The binder covers a broad, strand-built face of its target, a glyoxalase-like domain protein from Nitrosocosmicus. The strands offer aromatic and aliphatic side chains for packing, while nearby loops offer polar and charged groups. The structures and the outcomes described here are all computational predictions; none was measured in an assay, so real binding remains unknown.

Target sequence: MSNNSLNTINYFELPSDNIEQLKGFYSSIFNWEFEKGNDTSDYWYVENAGIKGAILKRRNAEQKPTMYVEVNSLDECVGKAKTAGAEIVLDKQQVSEGYFAILKDPQQNIIGVWEPKS

Starting binder sequence: DEEEELEEIVELIIAIIEEVLEENDDYDLEELAEEAVEKFKSHGYSISSLISAAYEAMFFALRNGSFDIWLVYQILQELLAEQ

Backbone model:
């Protein structure tokens, strides 16, 4: 029952070598509705996937699906991640509205993690 | 003041990213970042201020999506290399 143990995905991104094809695929099987994110049609939002997400143009062959996680405590999260074998891509940064870090899990998937200020 | 200037620089970073993406459909992230950094430097802001604004832009992307966060990260790496 404790909300202090909640660490939830708030956003996801799917890279694509053919955006029209991938939008068509997900529209067909899930009825996802896409909104253009910029004038170049390289970034498309979906709002009806349960959480907000996007399909974007793959610009690096190594780009994989990525998730972003709002955490209750970034210090605790990063500390646990280091012990569990994560690679730190960008260690904790403080910004005006919160804190964030970018990690790679032990299988080299990239995750972004963040904590809002009070 | 500092907060208002930081917000202006963040808006500039976003605008330039959109511009370079529109202009360079065939560029990879490194090429896009190099072009973006060249444009940022022409606006007269210090490298330090641009770095601070890049971190802010990454945070906004993590929370709400906006752009490919990896382009902003690459821009950040280019800026850090110039310090």
């Amino acid at each position: 029952m404790s909300n202090n143990s909640l660490n939830t995905i708030n956003y996801f991104e799917l890279p694509s070598d053919n955006i029209e094809q991938l939008k068509g695929f997900y529209s067909s099987i899930f009825n996802w509705e896409f909104e253009k994110g910029n004038d170049t049609s390289d970034y498309w939002y979906v709002e009806n996937a349960g959480i907000k997400g996007a399909i974007l143009k793959r610009r690096n062959a190594e780009q994989k699906p990525t998730m972003y996680v709002e955490v209750n405590s970034l210090d605790e999260c990063v500390g646990k991640a280091k012990t569990a074998g994560a690679e730190i891509v960008l260690d904790k940064q403080q910004v005006s509205e919160g804190y964030f870090a970018i990690l790679k899990d032990p299988q080299q998937n990239i995750i972004g993690v963040w904590e809002p200020k009070s | 003041d500092e907060e208002e200037e930081l917000e202006e620089i963040v808006e500039l970073i976003i605008a330039i990213i959109e511009e370079v993406l529109e202009e360079n459909d065939d560029y990879d992230l490194e090429e896009l970042a190099e072009e973006a950094v060249e444009k940022f430097k022409s606006h007269g802001y210090s490298i330090s201020s641009l770095i601070s604004a890049a971190y802010e832009a990454m945070f906004f992307a993590l929370r709400n999506g906006s752009f490919d966060i990896w382009l902003v990260y690459q821009i950040l790496q280019e800026l850090l290399a110039e310090q």

The starting minibinder had four helices. Helix 3 crossed the greasy patch: binder Phe59 and Leu62 packed against the target's Phe100, and binder Glu56 hydrogen-bonded to the target's Ser96. On helix 4, binder Trp70 lay against the target's Ile102 and Ile110. Helices 1 and 2 and the loop between them sat near the target's Thr40, Lys57 and Arg59. This design served as the baseline for the candidate that follows.

### E22G + E56D + F60M

This candidate combined E22G on helix 1 with E56D and F60M on helix 3, and it ranked lower than the baseline. Binder Glu22 had rested on the target's Thr40, which Gly22 hardly reached. Asp56 kept the side-chain hydrogen bonds to the target's Ser96 but lost the packing on Val95 and Ser96, perhaps because aspartate is shorter. Residue 60 had no steady target contact before or after. The three effects cannot be separated, and the baseline was retained.

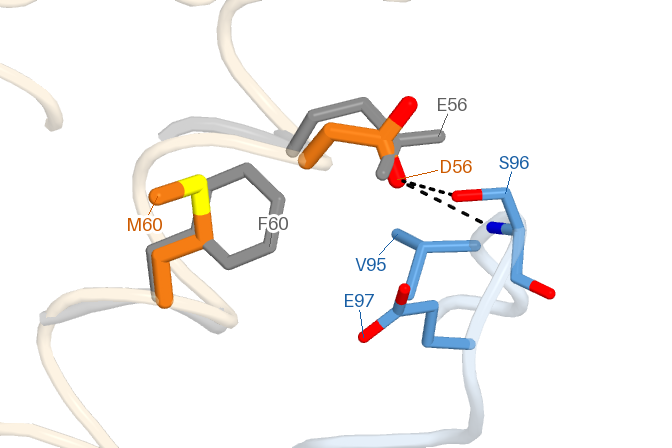
Close-up of binder mutations E56D and F60M near target Val95, Ser96 and Glu97, with old side chains gray, new ones orange and target residues blue. The close-ups each come from a single predicted structure, whose polar contacts are dashed; the text goes by what most predictions agree on, which may be fewer bonds.

### L32R + L62E

L32R on helix 2 and L62E on helix 3 were tried together, and predicted affinity decreased sharply. Binder Leu32 had packed against the target's Arg59, and Leu62 against Tyr68, Phe100 and Gly112. The calculation gave no trustworthy pose for the pair, so their new contacts are unknown. A likely problem is that both mutations put charge where a greasy side chain had been, with Arg32 also facing a target arginine. Neither was kept.

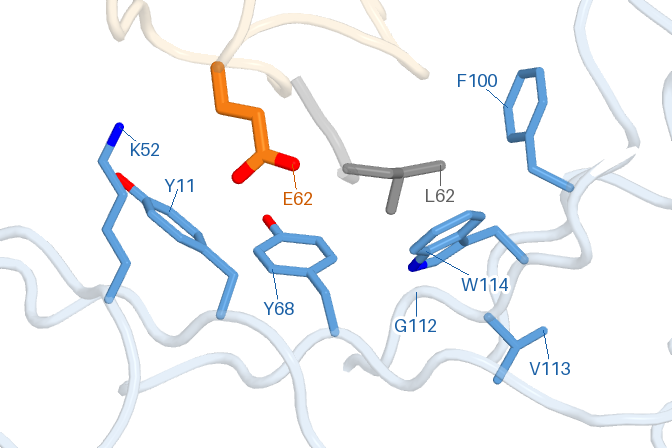
Close-up of binder mutation L62E, laid onto the earlier design's pose, near target Tyr68, Phe100, Gly112 and Trp114.

### G65F + W70H

G65F, in the loop before helix 4, was paired with W70H on that helix; the calculation strongly disfavored the candidate. Binder Gly65 had only brushed the target's Tyr11, Tyr43 and Tyr45, while Trp70 had covered Ile102 and Ile110. The modelled placement was too uncertain to read new contacts. Histidine is smaller and more polar than tryptophan, which may suit the two isoleucines less well, but G65F could equally be responsible. The baseline did not change.

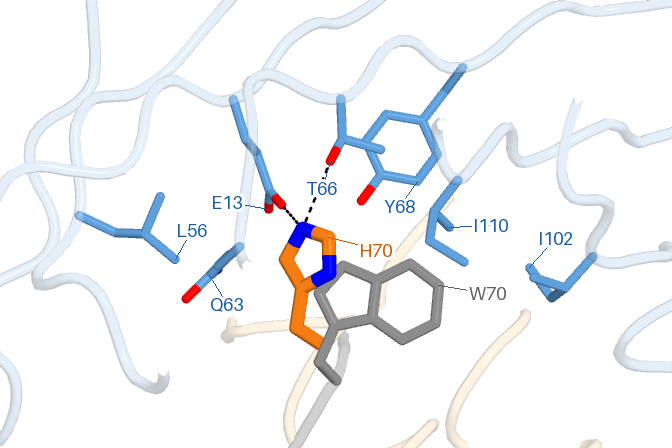
Close-up of binder mutation W70H near target Tyr68, Ile102 and Ile110.

### L21H + W70I

Here L21H on helix 1 accompanied W70I on helix 4, and the predicted effect was strongly negative. Binder Leu21 had packed against the target's Arg59, and Trp70 against Ile102 and Ile110. Again no reliable pose emerged. Isoleucine is greasy but much smaller than tryptophan and has no aromatic ring, so lost contact area is one possible reason. The pairing leaves the share of each mutation open, and neither went forward.

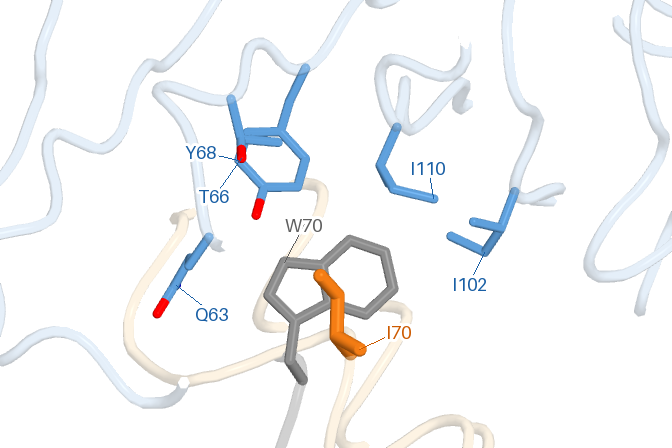
Close-up of binder mutation W70I near target Tyr68, Ile102 and Ile110.

### E56K + G65L

E56K on helix 3 and G65L in the following loop formed a candidate predicted to be severely damaging. Binder Glu56 had touched the target's Val95 and Ser96 and hydrogen-bonded to both the side chain and backbone of Ser96. Lysine reverses its charge, which may have disrupted that arrangement. Leu65 also added bulk where glycine had lightly met three target tyrosines. With no dependable pose, the cause stayed unresolved, and the baseline remained in place.

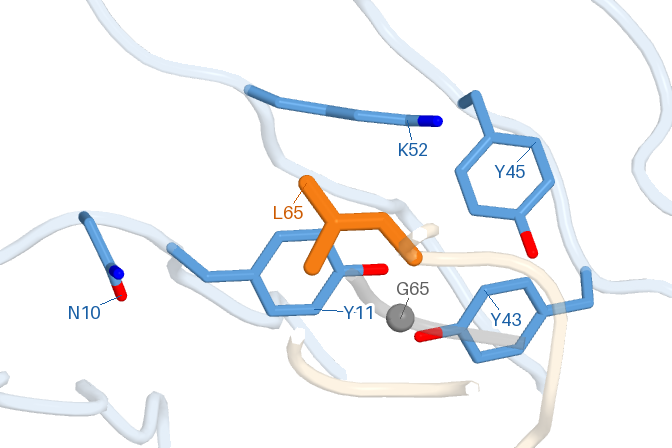
Close-up of binder mutation G65L near target Tyr11, Tyr43, Tyr45 and Lys52.

### L29N + L62M

L29N on helix 2 and L62M on helix 3 together ranked higher than the baseline. Binder Asn29 still packed against the target's Arg59 and added a hydrogen bond to Asn60. Met62 kept its backbone hydrogen bond to Asn10 and its contacts with Tyr68, Phe100 and Gly112, while also reaching Trp114. Elsewhere, binder Trp70 gained a hydrogen bond to Tyr68, but the backbones of binder Asp25 and Tyr27 lost theirs to Arg59. The gain may reflect a polar group meeting a polar loop and methionine adding greasy contact. Both mutations entered the new baseline.

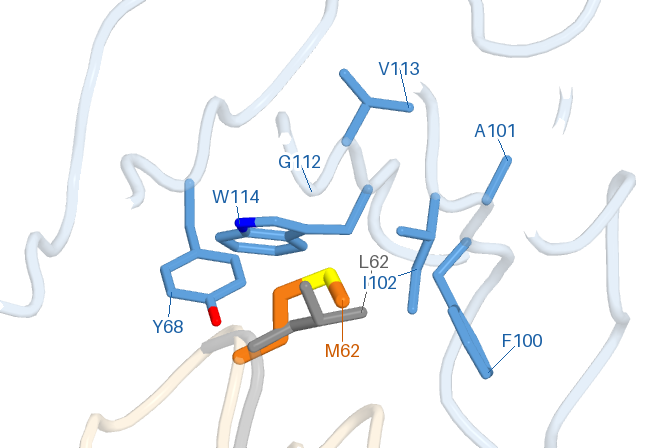
Close-up of binder mutation L62M near target Tyr68, Phe100, Gly112 and Trp114.

### L21I + W70Y

L21I on helix 1 and W70Y on helix 4 gave a candidate that ranked far lower. The modelled pose shifted. Binder Ile21 settled on the target's Ser41, and Tyr70 packed against Gln63 and Ile110 with a hydrogen bond to the backbone of Lys64. In exchange, residue 70 gave up its contact with Ile102 and its hydrogen bonds to Glu13 and Tyr68. Binder Met62 lost its backbone bond to Asn10, and Phe59 lost packing on Gly98 and Tyr99. Those losses on helix 3 may have mattered, though several backbone bonds to the target's Arg59 and Asn60 were gained. Neither mutation was adopted.

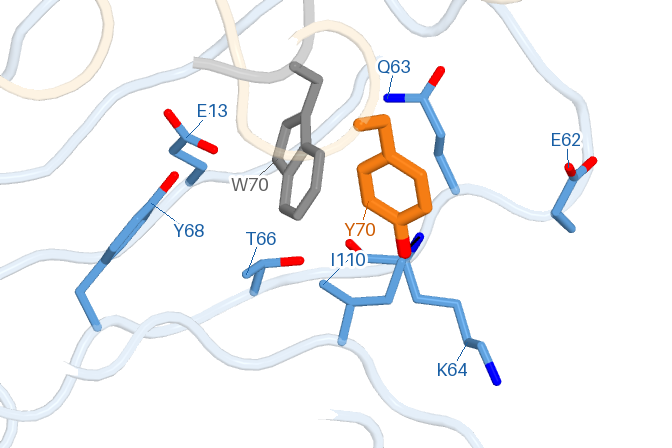
Close-up of binder mutation W70Y near target Glu13, Gln63, Lys64, Tyr68 and Ile110.

### E18D + F59R + I69A

E18D on helix 1, F59R on helix 3 and I69A on helix 4 were combined, and the calculation placed the result far below the baseline. Binder Phe59 had packed broadly over the target's Val95, Glu97, Gly98, Tyr99, Phe100 and Trp114, and Ile69 against Tyr68. Glu18 had met Asn38, with a backbone hydrogen bond to Thr40. No firm pose showed what replaced these contacts. Swapping a large aromatic for a charged arginine is a plausible main cost, but not an isolated one. The baseline stood.

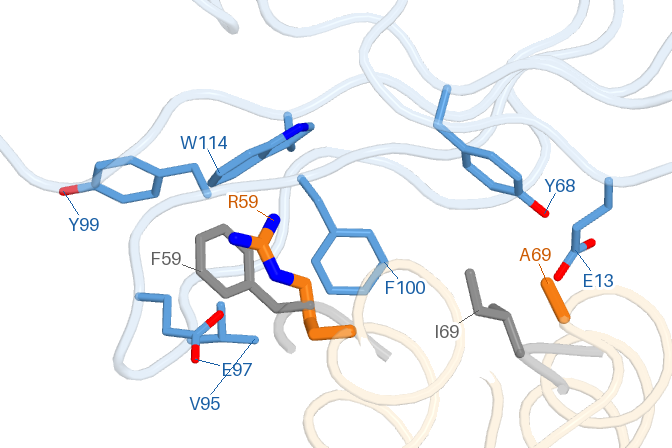
Close-up of binder mutations F59R and I69A near target Tyr68, Val95, Tyr99, Phe100 and Trp114.

### D28N + D68S

D28N and D68S, both in binder loops, were together disfavored by the calculation, though not drastically. Residue 28 lay lightly against the target's Arg59 and Asn60 in either form. Binder Asp68 had packed against Tyr43 and Leu56, whereas Ser68 only grazed Glu13, Leu56 and Gln63, as might be expected of a smaller side chain. Binder Trp70 also lost its hydrogen bond to Tyr68, although three backbone bonds to Arg59 appeared. Both aspartates were retained.

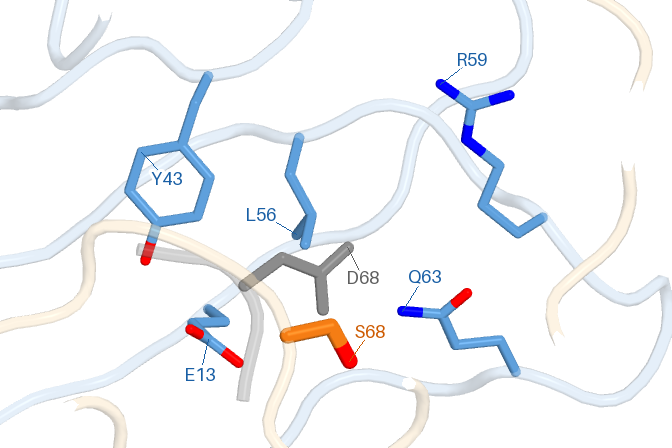
Close-up of binder mutation D68S near target Glu13, Tyr43, Leu56 and Gln63.

### E22K + Y73L

With E22K on helix 1 and Y73L on helix 4, predicted affinity fell steeply. Binder Glu22 had rested on the target's Thr40 and Tyr73 on Val89. The new arrangement could not be modelled with confidence. Leucine is still greasy, so loss of the larger aromatic ring is only a tentative explanation, and the charge reversal at residue 22 may have contributed. The baseline carried on without either mutation.

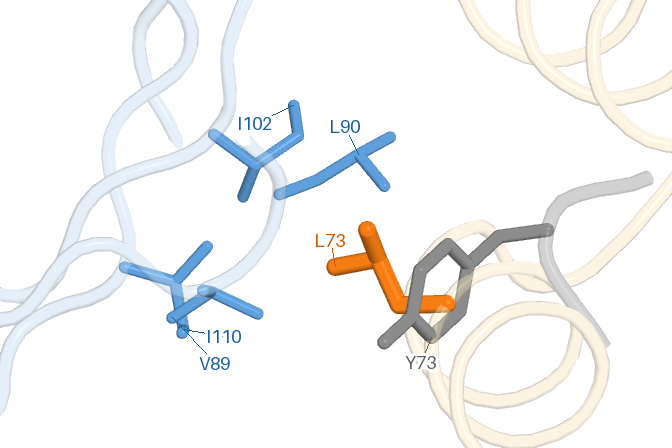
Close-up of binder mutation Y73L near target Val89, Leu90, Ile102 and Ile110.

### Y55L + W70Y

Y55L on helix 3 was joined by W70Y on helix 4, and the predicted effect was positive. Binder Leu55 kept its packing against the target's Gln93 and Phe100 but lost Leu90. Tyr70 met Gln63 and Ile110, giving up Ile102 and the hydrogen bonds to Glu13 and Tyr68. Meanwhile, the backbones of binder Asn24, Asp25 and Tyr27 all gained hydrogen bonds to Arg59, which may have offset the losses. W70Y had ranked far lower beside L21I, so its effect appeared to depend on its partners. Both mutations joined the baseline.

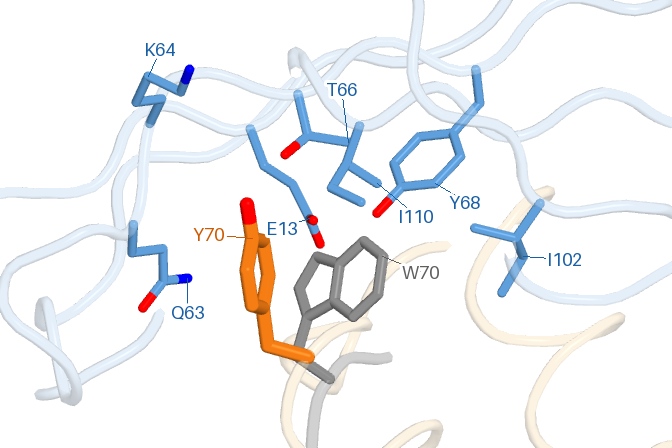
Close-up of binder mutation W70Y near target Gln63, Lys64, Tyr68, Ile102 and Ile110.

### E56V + Y73V

E56V on helix 3 and Y73V on helix 4 made a candidate that ranked far lower. Binder Glu56 had held the target's Ser96 through side-chain hydrogen bonds, and Tyr73 had packed against Val89. Valine's side chain cannot form hydrogen bonds, a likely liability at residue 56, and it is also much smaller than tyrosine at residue 73. The pose was unreliable and the two changes were not separated. Glu56 and Tyr73 remained.

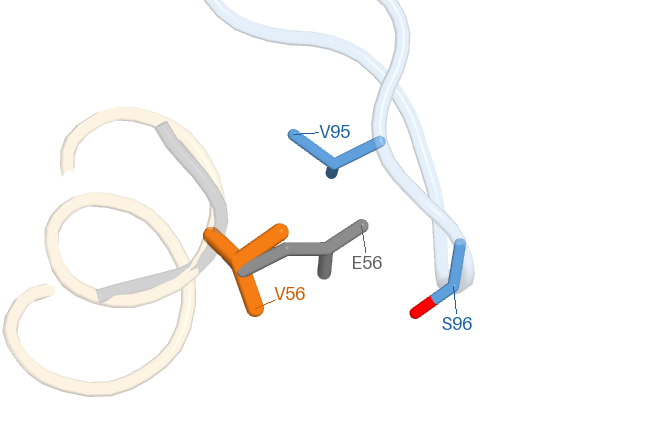
Close-up of binder mutation E56V, laid onto the earlier design's pose, near target Val95 and Ser96.

### E56N + I69N

E56N on helix 3 and I69N on helix 4 were predicted to be highly damaging as a pair. Asparagine can hydrogen-bond, but it removes the charge of binder Glu56, which had bonded to the target's Ser96. At residue 69, it put a polar group where isoleucine had covered Tyr68, a probable mismatch. No convincing pose was available to test either idea, and the baseline was left alone.

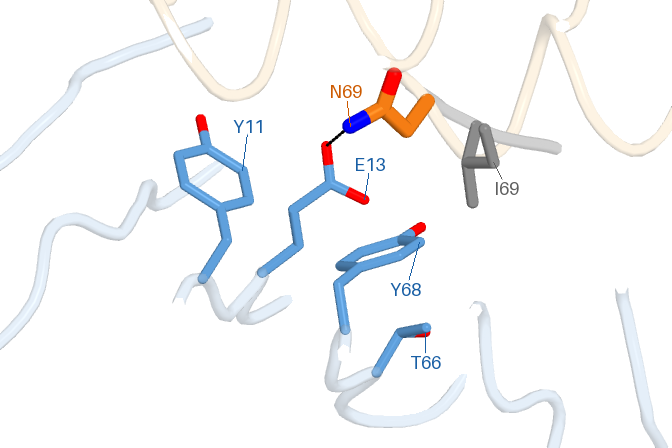
Close-up of binder mutation I69N near target Tyr11, Glu13, Thr66 and Tyr68.

### E56D + Y70E

E56D returned, this time with Y70E on helix 4, and the candidate dropped far down the ranking. In the earlier combination containing E56D, Asp56 had kept its hydrogen bonds to the target's Ser96 and the fall was smaller. That makes Y70E the stronger suspect: it replaced an aromatic side chain packed against Gln63 and Ile110 with a charged one. This is only an inference, since the pose was not trustworthy. Neither mutation was carried forward.

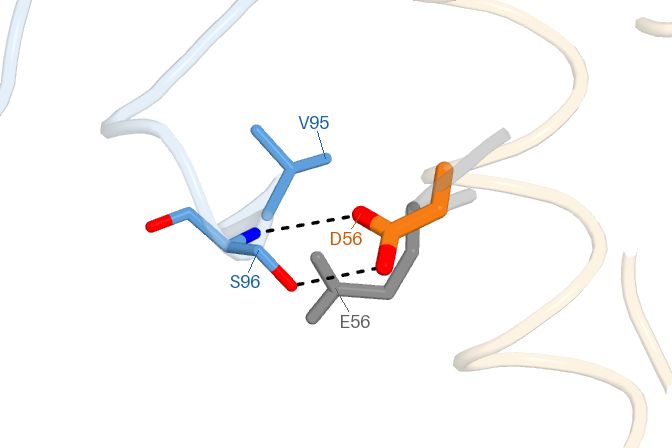
Close-up of binder mutation E56D near target Val95 and Ser96.

### L55I + F67M + L76I

L55I on helix 3, F67M in the loop and L76I on helix 4 formed a candidate that ranked lower than the baseline. Locally, there were gains: binder Ile55 added packing on the target's Leu90 and Val95, and Met67 formed a backbone hydrogen bond to Tyr43. Ile76 moved from Leu90 to Ile102. The backbones of binder Asn24, Asp25 and Tyr27 lost their bonds to Arg59, but L29N + L62M had ranked higher despite similar losses, so the contacts do not clearly explain the decrease. The baseline kept all three original residues.

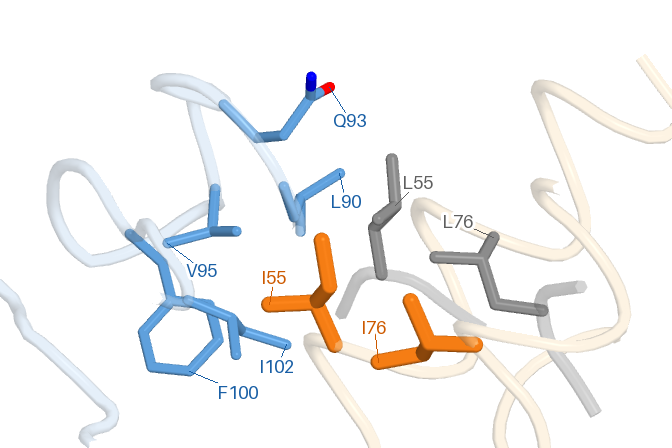
Close-up of binder mutations L55I and L76I near target Leu90, Val95, Phe100 and Ile102.

### F59Y + S66G + F67M

F59Y on helix 3 was combined with S66G and F67M in the loop, and the candidate ranked higher. Binder Tyr59 kept all of Phe59's packing and added a side-chain hydrogen bond to the backbone of the target's Glu97, a likely benefit of its hydroxyl. Gly66 made backbone hydrogen bonds to Tyr43 and Tyr45, where Ser66 had reached only Tyr45. Met67 still made only light contact. Binder Tyr70 also gained a hydrogen bond to the backbone of Lys64. The contributions were not separated, and all three mutations were accepted.

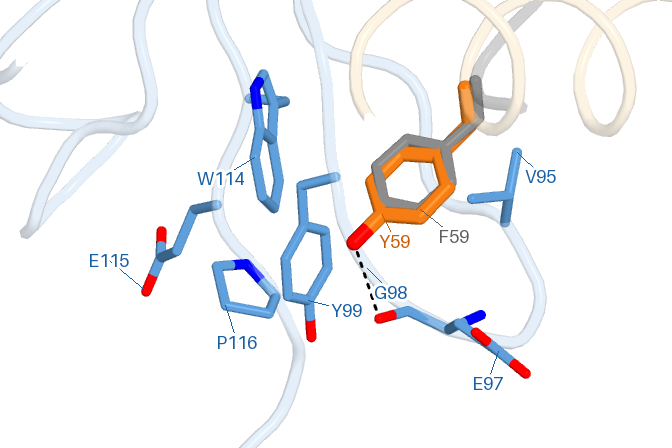
Close-up of binder mutation F59Y near target Val95, Glu97, Gly98, Tyr99 and Trp114.

### The overall best

This last candidate was the overall best, ranking far above the start in the calculation, with a confidently modelled interface. It carried L29N, Y55L, F59Y, L62M, S66G, F67M and W70Y.

Final binder sequence: DEEEELEEIVELIIAIIEEVLEENDDYDNEELAEEAVEKFKSHGYSISSLISAALEAMYFAMRNGGMDIYLVYQILQELLAEQ

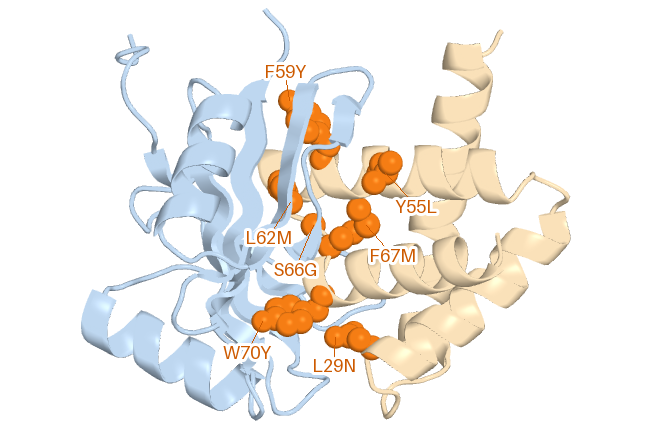
The whole final complex, with the target pale blue, the binder pale orange and the side chains that differ from the start shown as orange spheres.

### What this target wants from a binder

The predictions favored a greasy, partly aromatic helix 3 over the target's Phe100 and Trp114. Residue 59 suited a large aromatic, with tyrosine adding a bond to Glu97; residue 62 suited methionine. The candidates with arginine at 59 or glutamate at 62 fell far, so charge there is best avoided. Leucine served at 55.

Glu56 was worth keeping for its bonds to Ser96: every candidate that replaced it ranked lower, though always with other mutations present. On helix 4, the predictions favored Ile69 against Tyr68, over smaller alanine or polar asparagine, and aromatic Tyr73 against Val89. Residue 70 favored an aromatic, but tyrosine's success varied with its partners; histidine, isoleucine and glutamate all appeared in candidates that fell far.

Near the target's polar loops, Asn29 fitted well, and backbone bonds from the first binder loop to Arg59 accompanied some gains without guaranteeing them. Gly65 is probably best left small, and Asp68 left in place, despite lying near the like-charged Glu13. Because mutations were always tested in combination, these preferences remain provisional; single mutations would be the clearest next check.